# Designing a minibinder for VirB7

The target is the type IV secretion system putative lipoprotein VirB7 from Bacteroidota.

Target sequence: MYRKRVILYAVALLALAGCSRYKDVSLDHIAIEQFNMTSLSTARVKIQATLNNPAGNKITVTELDGVLKIKEKTVAVFNLDSSLVFDAKSVSTREGTLQLKIQDMSVLFSGVIELDESLLDQLRLDIDASVKSRGVRRKLQLHDIPAKNFLNL

Starting binder: EEEEERRRRRRMRLIRRLRRVFLRLFGEEEDEEVVAGGYFIVIIMLLKGAYSYDSEEEDEEEEEEEYEEEAESFLSSYKELAKKEKQQ

Backbone model:
């Protein structure tokens, strides 16, 4: 006979509640803390990210790759150095390090010369991330997101 | 609405400050790679500084001046790095 308490544990463990709660996960804040040029065309960028994780399991960002664009042209690519772990049922802040490479210096030189507010509006990001929780890996793909939307949280 | 306009004015001031520094340091630079790297640094510093929310209204000018000095130091160091790398 299948008991009510066993059913509740099995459903919770099998992730119906966990799946529901993952859609409530939100990135509350992200900021560039520091950056250093490590060569003429490479940099290390330290970011701080605050995630609201209401789910019952920790969330691990195992991989993150990104592209910074101006006016549809790739300016730089970057990737996350090491995994970021956000605790279950909490709002937590973690520091991540991105390795960044300027993809094509001539795009920067021949592209936008003006340094004005419209430049900040034209900076776009493509993000590909692998996220793991409860042993399940999911891919997150964000396309053509204004960079200011992340930093203006 | 008033807070958003204050943040917009701060962003515009910061952009003008960093543009001045960039043009002073790179305005006569002939190496396109070096100019592009300097421009990229300005982009990143604007992204870092233009959307900061921790400044107080009375202290904004002082904080912006300090950030401008930081940017100038960073850009100058990059220019020196480029000089050494190009001499090899």
């Amino acid at each position: 006979m299948y008991r009510k308490r066993v059913i509740l544990y099995a459903v919770a463990l099998l992730a119906l509640a966990g799946c529901s709660r993952y859609k409530d996960v939100s990135l509350d804040h992200i900021a560039i803390e520091q950056f250093n040029m490590t060569s003429l065309s490479t940099a290390r960028v330290k970011i701080q990210a605050t995630l609201n994780n209401p789910a019952g399991n920790k969330i691990t960002v195992t991989e993150l790759d990104g592209v910074l664009k101006i006016k549809e042209k790739t300016v730089a690519v970057f990737n996350l150095d090491s995994s970021l772990v956000f605790d279950a049922k909490s709002v937590s802040t973690r520091e991540g390090t991105l390795q960044l490479k300027i993809q094509d210096m001539s795009v920067l030189f021949s592209g936008v010369i003006e340094l004005d507010e419209s430049l900040l509006d034209q900076l776009r990001l493509d993000i590909d991330a692998s996220v793991k929780s409860r042993g399940v890996r999911r891919k997150l793909q964000l396309h053509d997101i204004p960079a200011k939307n992340f930093l203006n949280l | 609405e008033e807070e958003e306009e204050r943040r917009r004015r701060r962003r515009m001031r910061l952009i003008r400050r960093l543009r001045r520094v960039f043009l002073r340091l790179f305005g006569e630079e002939e190496d396109e790679e070096v100019v592009a790297g300097g421009y990229f640094i300005v982009i990143i510093m604007l992204l870092k500084g233009a959307y900061s929310y921790d400044s107080e209204e009375e202290d904004e000018e002082e904080e912006e001046e300090e950030y401008e000095e930081e940017a100038e130091s960073f850009l100058s160091s990059y220019k020196e790095l480029a000089k050494k790398e190009k001499q090899q």

All structures and binding effects described here are computed, not measured.

## The strand contacts and the helix 1 edge

What does Ile15Leu + Ile41Phe do to the starting binder?

Result: The mutant ranks worse, so the starting design remains the baseline. In binder helix 1, Leu15 keeps contact with target Leu115 and Asp116 but loses Glu117. In helix 2, Phe41 still meets target Phe35 but trades Met37 for Ile102. The ring may fit less well than isoleucine, though either substitution could be responsible.

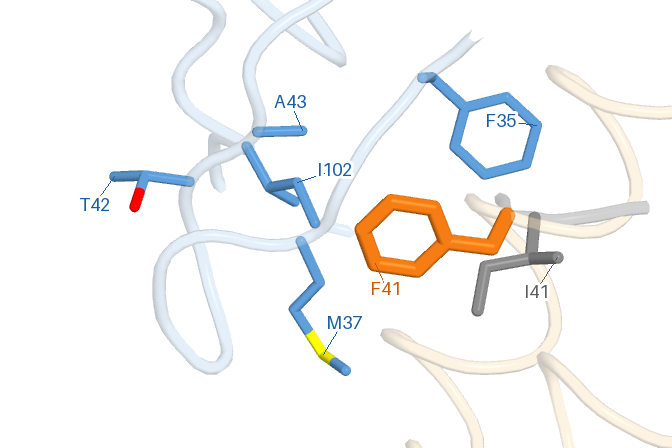
Binder Ile41Phe near target Phe35, Met37 and Ile102, with the old side chain gray, the new one orange and target residues blue. The close-ups each come from a single predicted structure, whose polar contacts are dashed; the text counts only contacts that most of the models share.

How does Tyr78Leu + Lys86Leu, in helix 3, compare?

Result: It is predicted to weaken binding. Binder Leu78 still lies against target Met37 and Leu40, but lacks tyrosine's ring and its hydrogen bond to that leucine's backbone. Binder position 86 only grazed the target before, so suspicion falls on position 78.

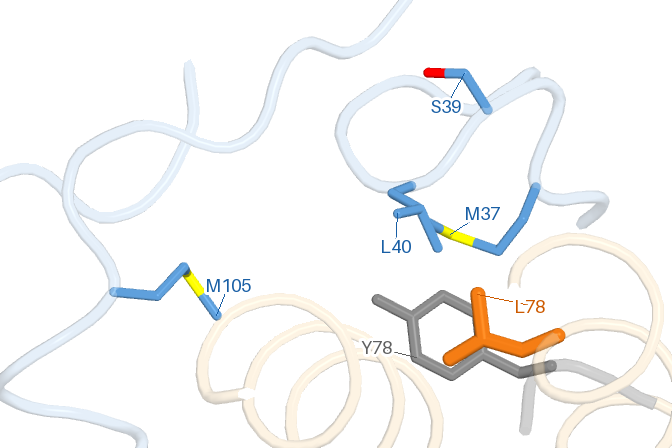
Binder Tyr78Leu beside target Met37 and Leu40.

What about Glu33Tyr + Tyr78Leu?

Result: This mutant is inferior by the score. In helix 2, binder residue 33 moves from target Leu40 to Met105, while Leu78 again forfeits the hydrogen bond. The shared substitution suggests that leucine is a poor stand-in for tyrosine here.

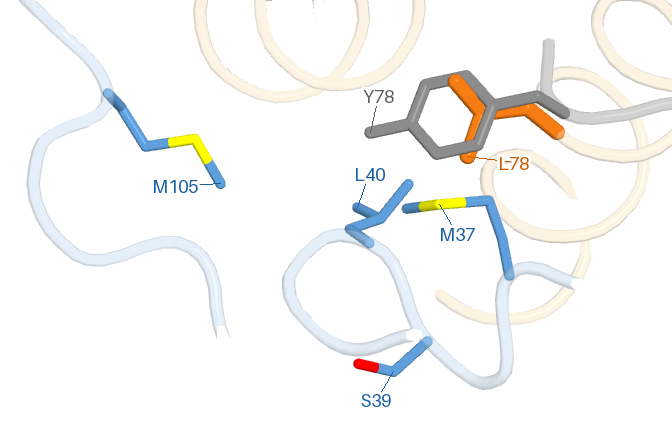
Binder Tyr78Leu with target Met37, Leu40 and Met105.

What follows from Ile15Ala + Val42Leu?

Result: Predicted binding is about the same, and the baseline stays. The small binder Ala15 reaches only target Asp116, while Leu42 in helix 2 keeps valine's contact with target Leu115. Binder Arg11, Leu46 and Ala50 now meet target Leu120, perhaps compensating.

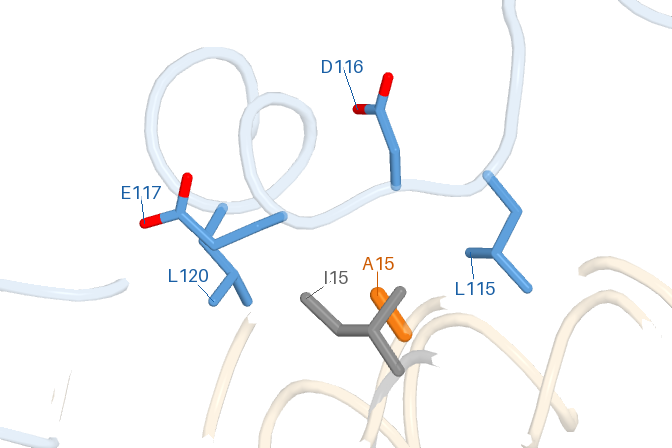
Binder Ile15Ala near target Leu115, Asp116 and Glu117.

How does Phe22Leu + Phe40His fare?

Result: It is expected to reduce affinity sharply. No reliable bound arrangement emerges, so new contacts cannot be read. Binder Phe22 in helix 1 had rested on target Leu115, and Phe40 in helix 2 on target Ala76, Leu100 and Ile102. Polar histidine plausibly suits that greasy patch badly, but its effect is not isolated.

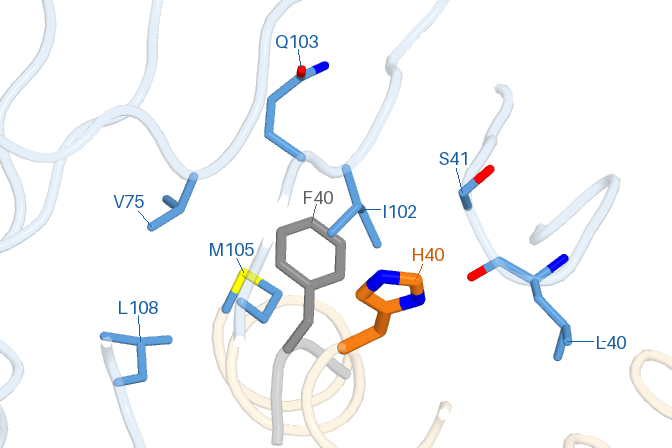
Binder Phe40His near target Ile102, Met105 and Leu108.

What is the effect of Ile15Leu + Ile41Pro?

Result: The mutant ranks far worse. Binder Leu15 again loses target Glu117, Pro41 lets go of target Phe35 and Met37, and the binder shifts position. Proline lacks the backbone NH that a helix needs, so it probably distorts helix 2 as well.

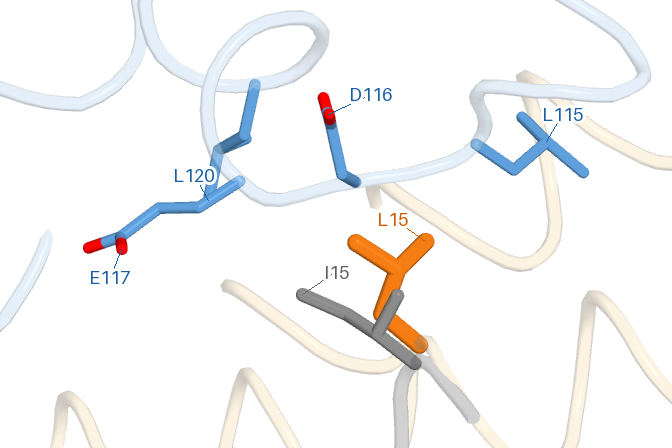
Binder Ile15Leu near target Leu115, Asp116 and Glu117.

## The ends of helix 2 and neighboring contacts

What happens with Ile15Val + Tyr51Gln?

Result: This pair is predicted to strengthen binding and becomes the baseline. Binder Tyr51, late in helix 2, lay against target Leu120, Lys148, Leu151 and Asn152. Gln51 instead hydrogen bonds to the backbone of target Ile30, Ile32 and Leu151. Its amide can both donate and accept, which suits exposed backbone. Binder Val15 touches only target Asp116, so glutamine is the likelier source of the gain, though it is not tested alone.

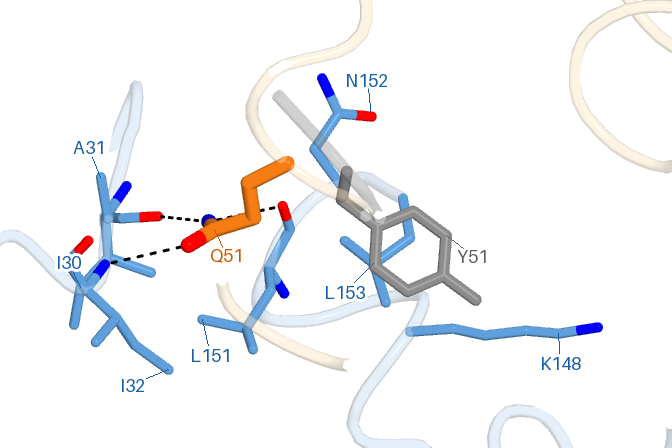
Binder Tyr51Gln among target Ile30, Ile32 and Leu151.

What does Met12Ala + Tyr39Phe change?

Result: The ranking hardly moves, and neither substitution is kept. Binder Ala12 in helix 1 largely withdraws from target Glu117. In helix 2, Phe39 loses a hydrogen bond to the target Ile113 backbone, but retains the packing on Leu108, Ile113 and Leu115 and adds Met105. The hydroxyl appears dispensable.

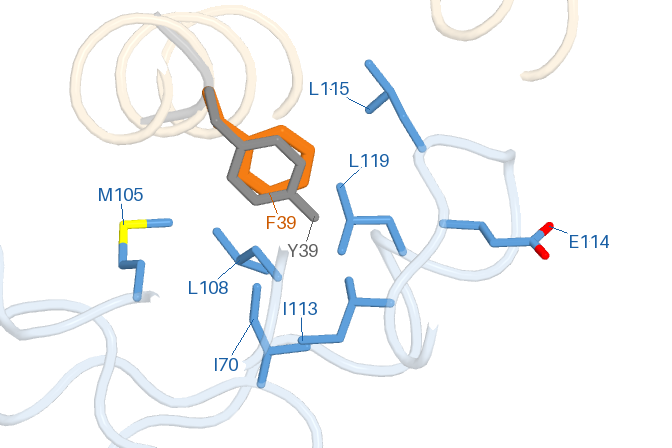
Binder Tyr39Phe among target Met105, Leu108, Ile113 and Leu115.

How does Glu32Arg + Tyr78Lys perform?

Result: It is predicted to diminish binding greatly. Binder Arg32, early in helix 2, touches target Phe109 as glutamate did. Lys78 preserves the hydrogen bond to target Leu40 but loses Met37. That bond is evidently no guarantee, and the missing ring or the added positive charge may be the cost.

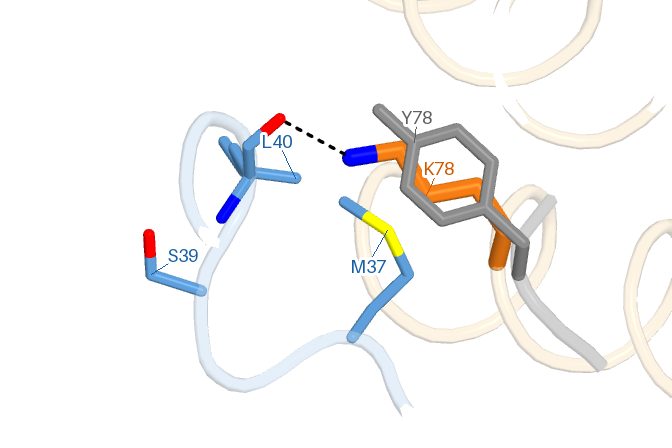
Binder Tyr78Lys beside target Met37 and Leu40.

What comes of Arg7Gln + Lys86Leu?

Result: Expected affinity is essentially unchanged, so the baseline stands. Binder Arg7 in helix 1 only brushed target Leu153, as Lys86 did target Leu40, and neither replacement makes a lasting contact. This supports position 78 as the cause of the earlier Tyr78Leu + Lys86Leu decline.

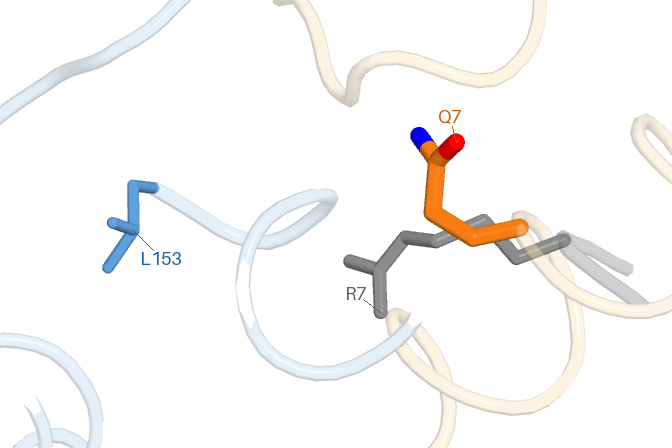
Binder Arg7Gln near target Leu153.

Where does Lys48Met + Ala82Leu rank?

Result: It ranks far worse than the baseline. In helix 2, binder Met48 keeps target Ile32 but loses Glu33, whose negative charge may favor lysine. In helix 3, Leu82 meets target Leu40 as alanine did, possibly crowding it. These modest contact changes do not explain so large a drop.

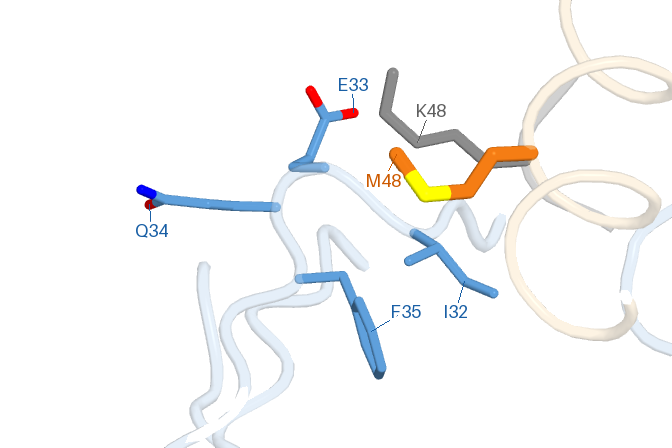
Binder Lys48Met beside target Ile32 and Glu33.

## The middle of helix 2 and its flanks

What does Phe40Leu + Leu46Ala do?

Result: The mutant is superior by the score and becomes the baseline. Binder Leu40 gives up target Met37 but keeps Leu100 and Ile102, so an aliphatic side chain can serve this patch. Binder Leu46 only skimmed target Leu115, Leu119 and Leu120, whereas Ala46 sits against Leu120. Binder Glu32 also gains a hydrogen bond to target Ser106. Smaller side chains may let helix 2 settle better, but the credit cannot be divided.

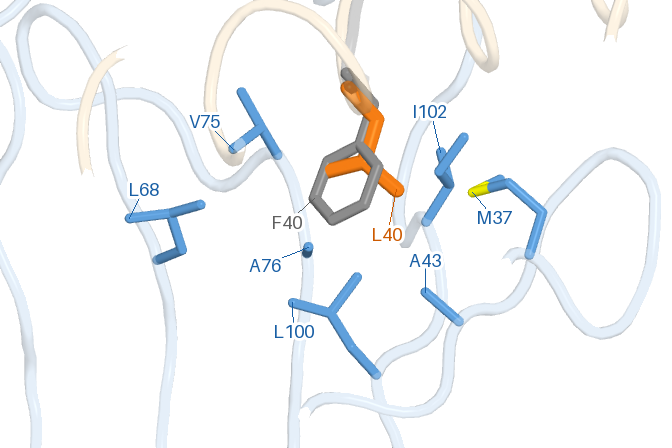
Binder Phe40Leu near target Met37, Leu100 and Ile102.

How does Glu1Asp + Leu81Met compare?

Result: Predicted binding holds level, and the baseline is retained. The binder's first residue makes no lasting target contact in either form. Met81 in helix 3 comes just within reach of target Met37, Ser39 and Leu40, apparently too lightly to matter.

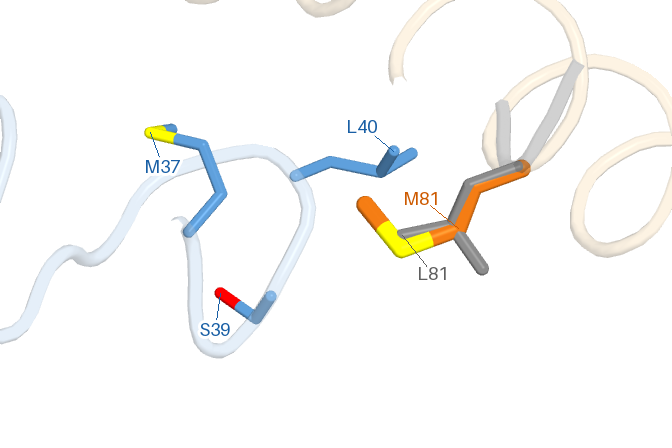
Binder Leu81Met near target Met37, Ser39 and Leu40.

What about Arg16Ile + Ala36Leu?

Result: The mutant ties roughly with the baseline and is not adopted. In helix 1, binder Ile16 still touches target Glu117 but cannot form arginine's salt bridge. In helix 2, Leu36 adds target Ile102 to Met105 and Leu108, while binder Glu32 loses its bond to target Ser106. Gains and losses may cancel.

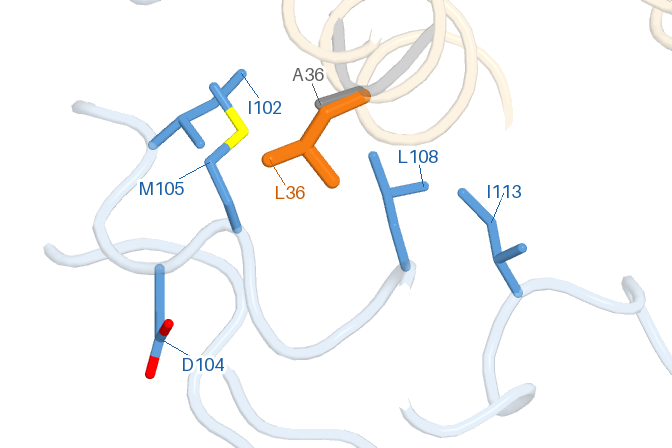
Binder Ala36Leu among target Ile102, Met105 and Leu108.

## The rim of the interface

What follows from Lys48Ala + Ala82Leu?

Result: This mutant is expected to reduce affinity. Binder residues 48 and 82 still touch target Ile32 and Leu40, respectively, but binder Gln51 loses its hydrogen bond to target Leu151. Both mutants that replace Lys48 also carry Leu82, so the lost lysine, the added bulk or both could be at fault.

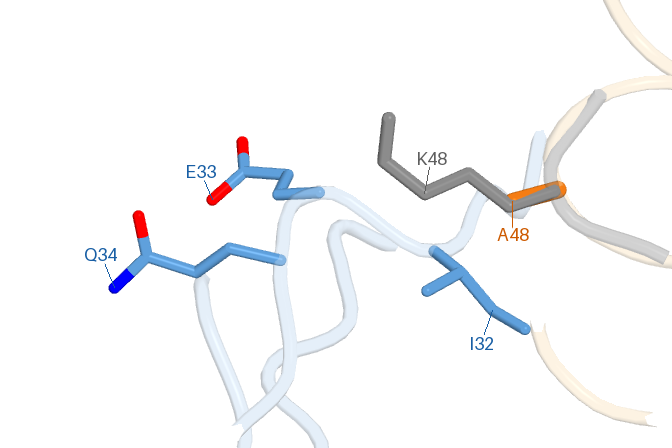
Binder Lys48Ala beside target Ile32 and Glu33.

How does Ala46Lys + Phe74His fare?

Result: It is inferior by the score. Binder Lys46 adds target Leu119 and a hydrogen bond to the Asp116 backbone, but binder Arg11 and Val15 lose target Leu120, suggesting crowding. In helix 3, His74 keeps target Phe35 with a more polar ring, which may also contribute.

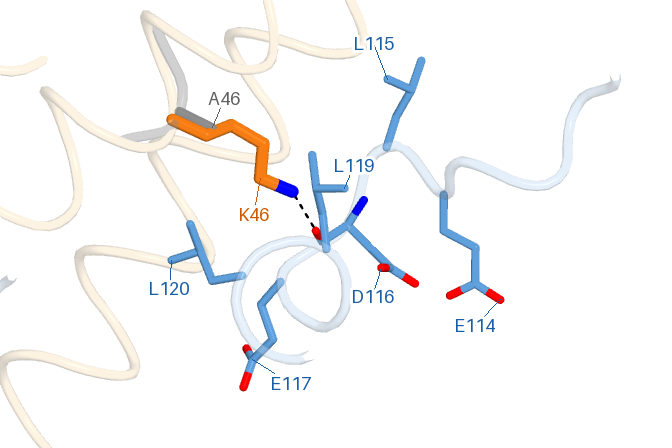
Binder Ala46Lys near target Asp116, Leu119 and Leu120.

What is the effect of Glu32Lys + Tyr78Phe?

Result: Predicted affinity barely changes, leaving the baseline in place. Despite its reversed charge, binder Lys32 still bonds to target Ser106 and touches Phe109. Binder Phe78 keeps target Met37 and Leu40 without the hydrogen bond. Set beside the leucine and lysine mutants, this suggests that the ring matters more than the hydroxyl.

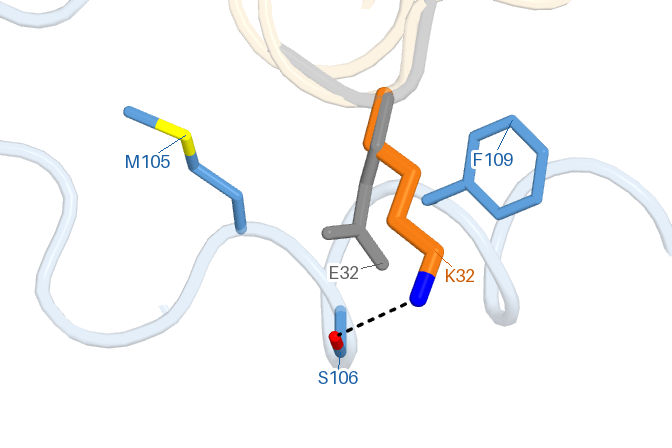
Binder Glu32Lys beside target Ser106 and Phe109.

What does Val15Met + Glu33Leu change?

Result: It ranks about the same and is not kept. Binder Met15 gains target Leu115 and Asp116 but loses Leu119. Binder Leu33 keeps target Leu40 and drops Met105. The contacts seem to be exchanged with no net benefit.

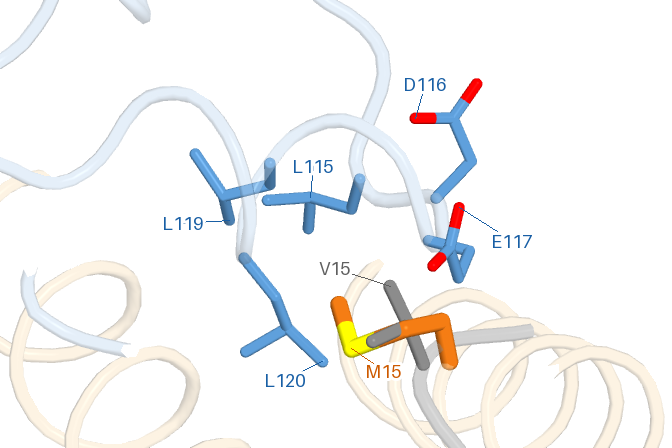
Binder Val15Met among target Leu115, Asp116, Glu117 and Leu120.

## What this target wants from a binder

The best design carries Ile15Val + Phe40Leu + Leu46Ala + Tyr51Gln. It ranks far better than the start, and its interface is predicted with confidence.

Final binder: EEEEERRRRRRMRLVRRLRRVFLRLFGEEEDEEVVAGGYLIVIIMALKGAQSYDSEEEDEEEEEEEYEEEAESFLSSYKELAKKEKQQ

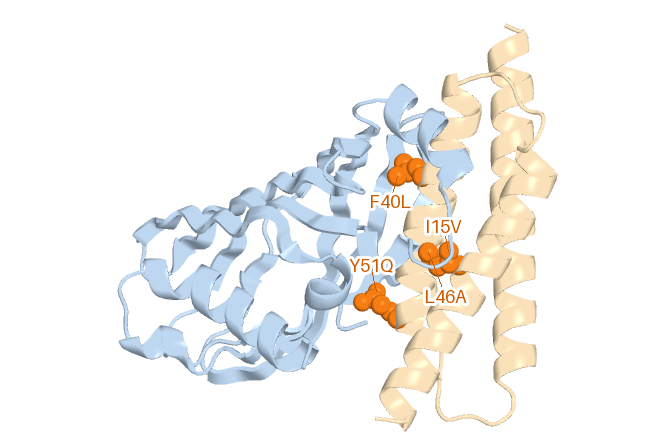
The final complex, with the target pale blue, the binder pale orange and side chains that differ from the start as orange spheres.

The predictions favor a largely hydrophobic helix 2 as the center of the interface. Binder Tyr39 covers target Leu108 and Leu115, and phenylalanine also serves. Binder Leu40 meets target Leu100 and Ile102, Ile41 meets Phe35 and Met37, and the untested Ile43 and Leu47 meet Leu123. A small residue at binder position 46 appears to suit target Leu120, and glutamine at 51 supplies backbone hydrogen bonds.

In helix 3, the predictions favor an aromatic ring at binder position 78, against target Met37 and Leu40. Binder positions 1, 7, 12, 15, 81 and 86 seem more tolerant.

The substitutions to avoid are proline or phenylalanine at binder position 41, histidine at 40 or 74, lysine at 46, leucine or lysine at 78, and replacing Lys48 while enlarging Ala82. All were tried in pairs, so each individual preference remains an inference.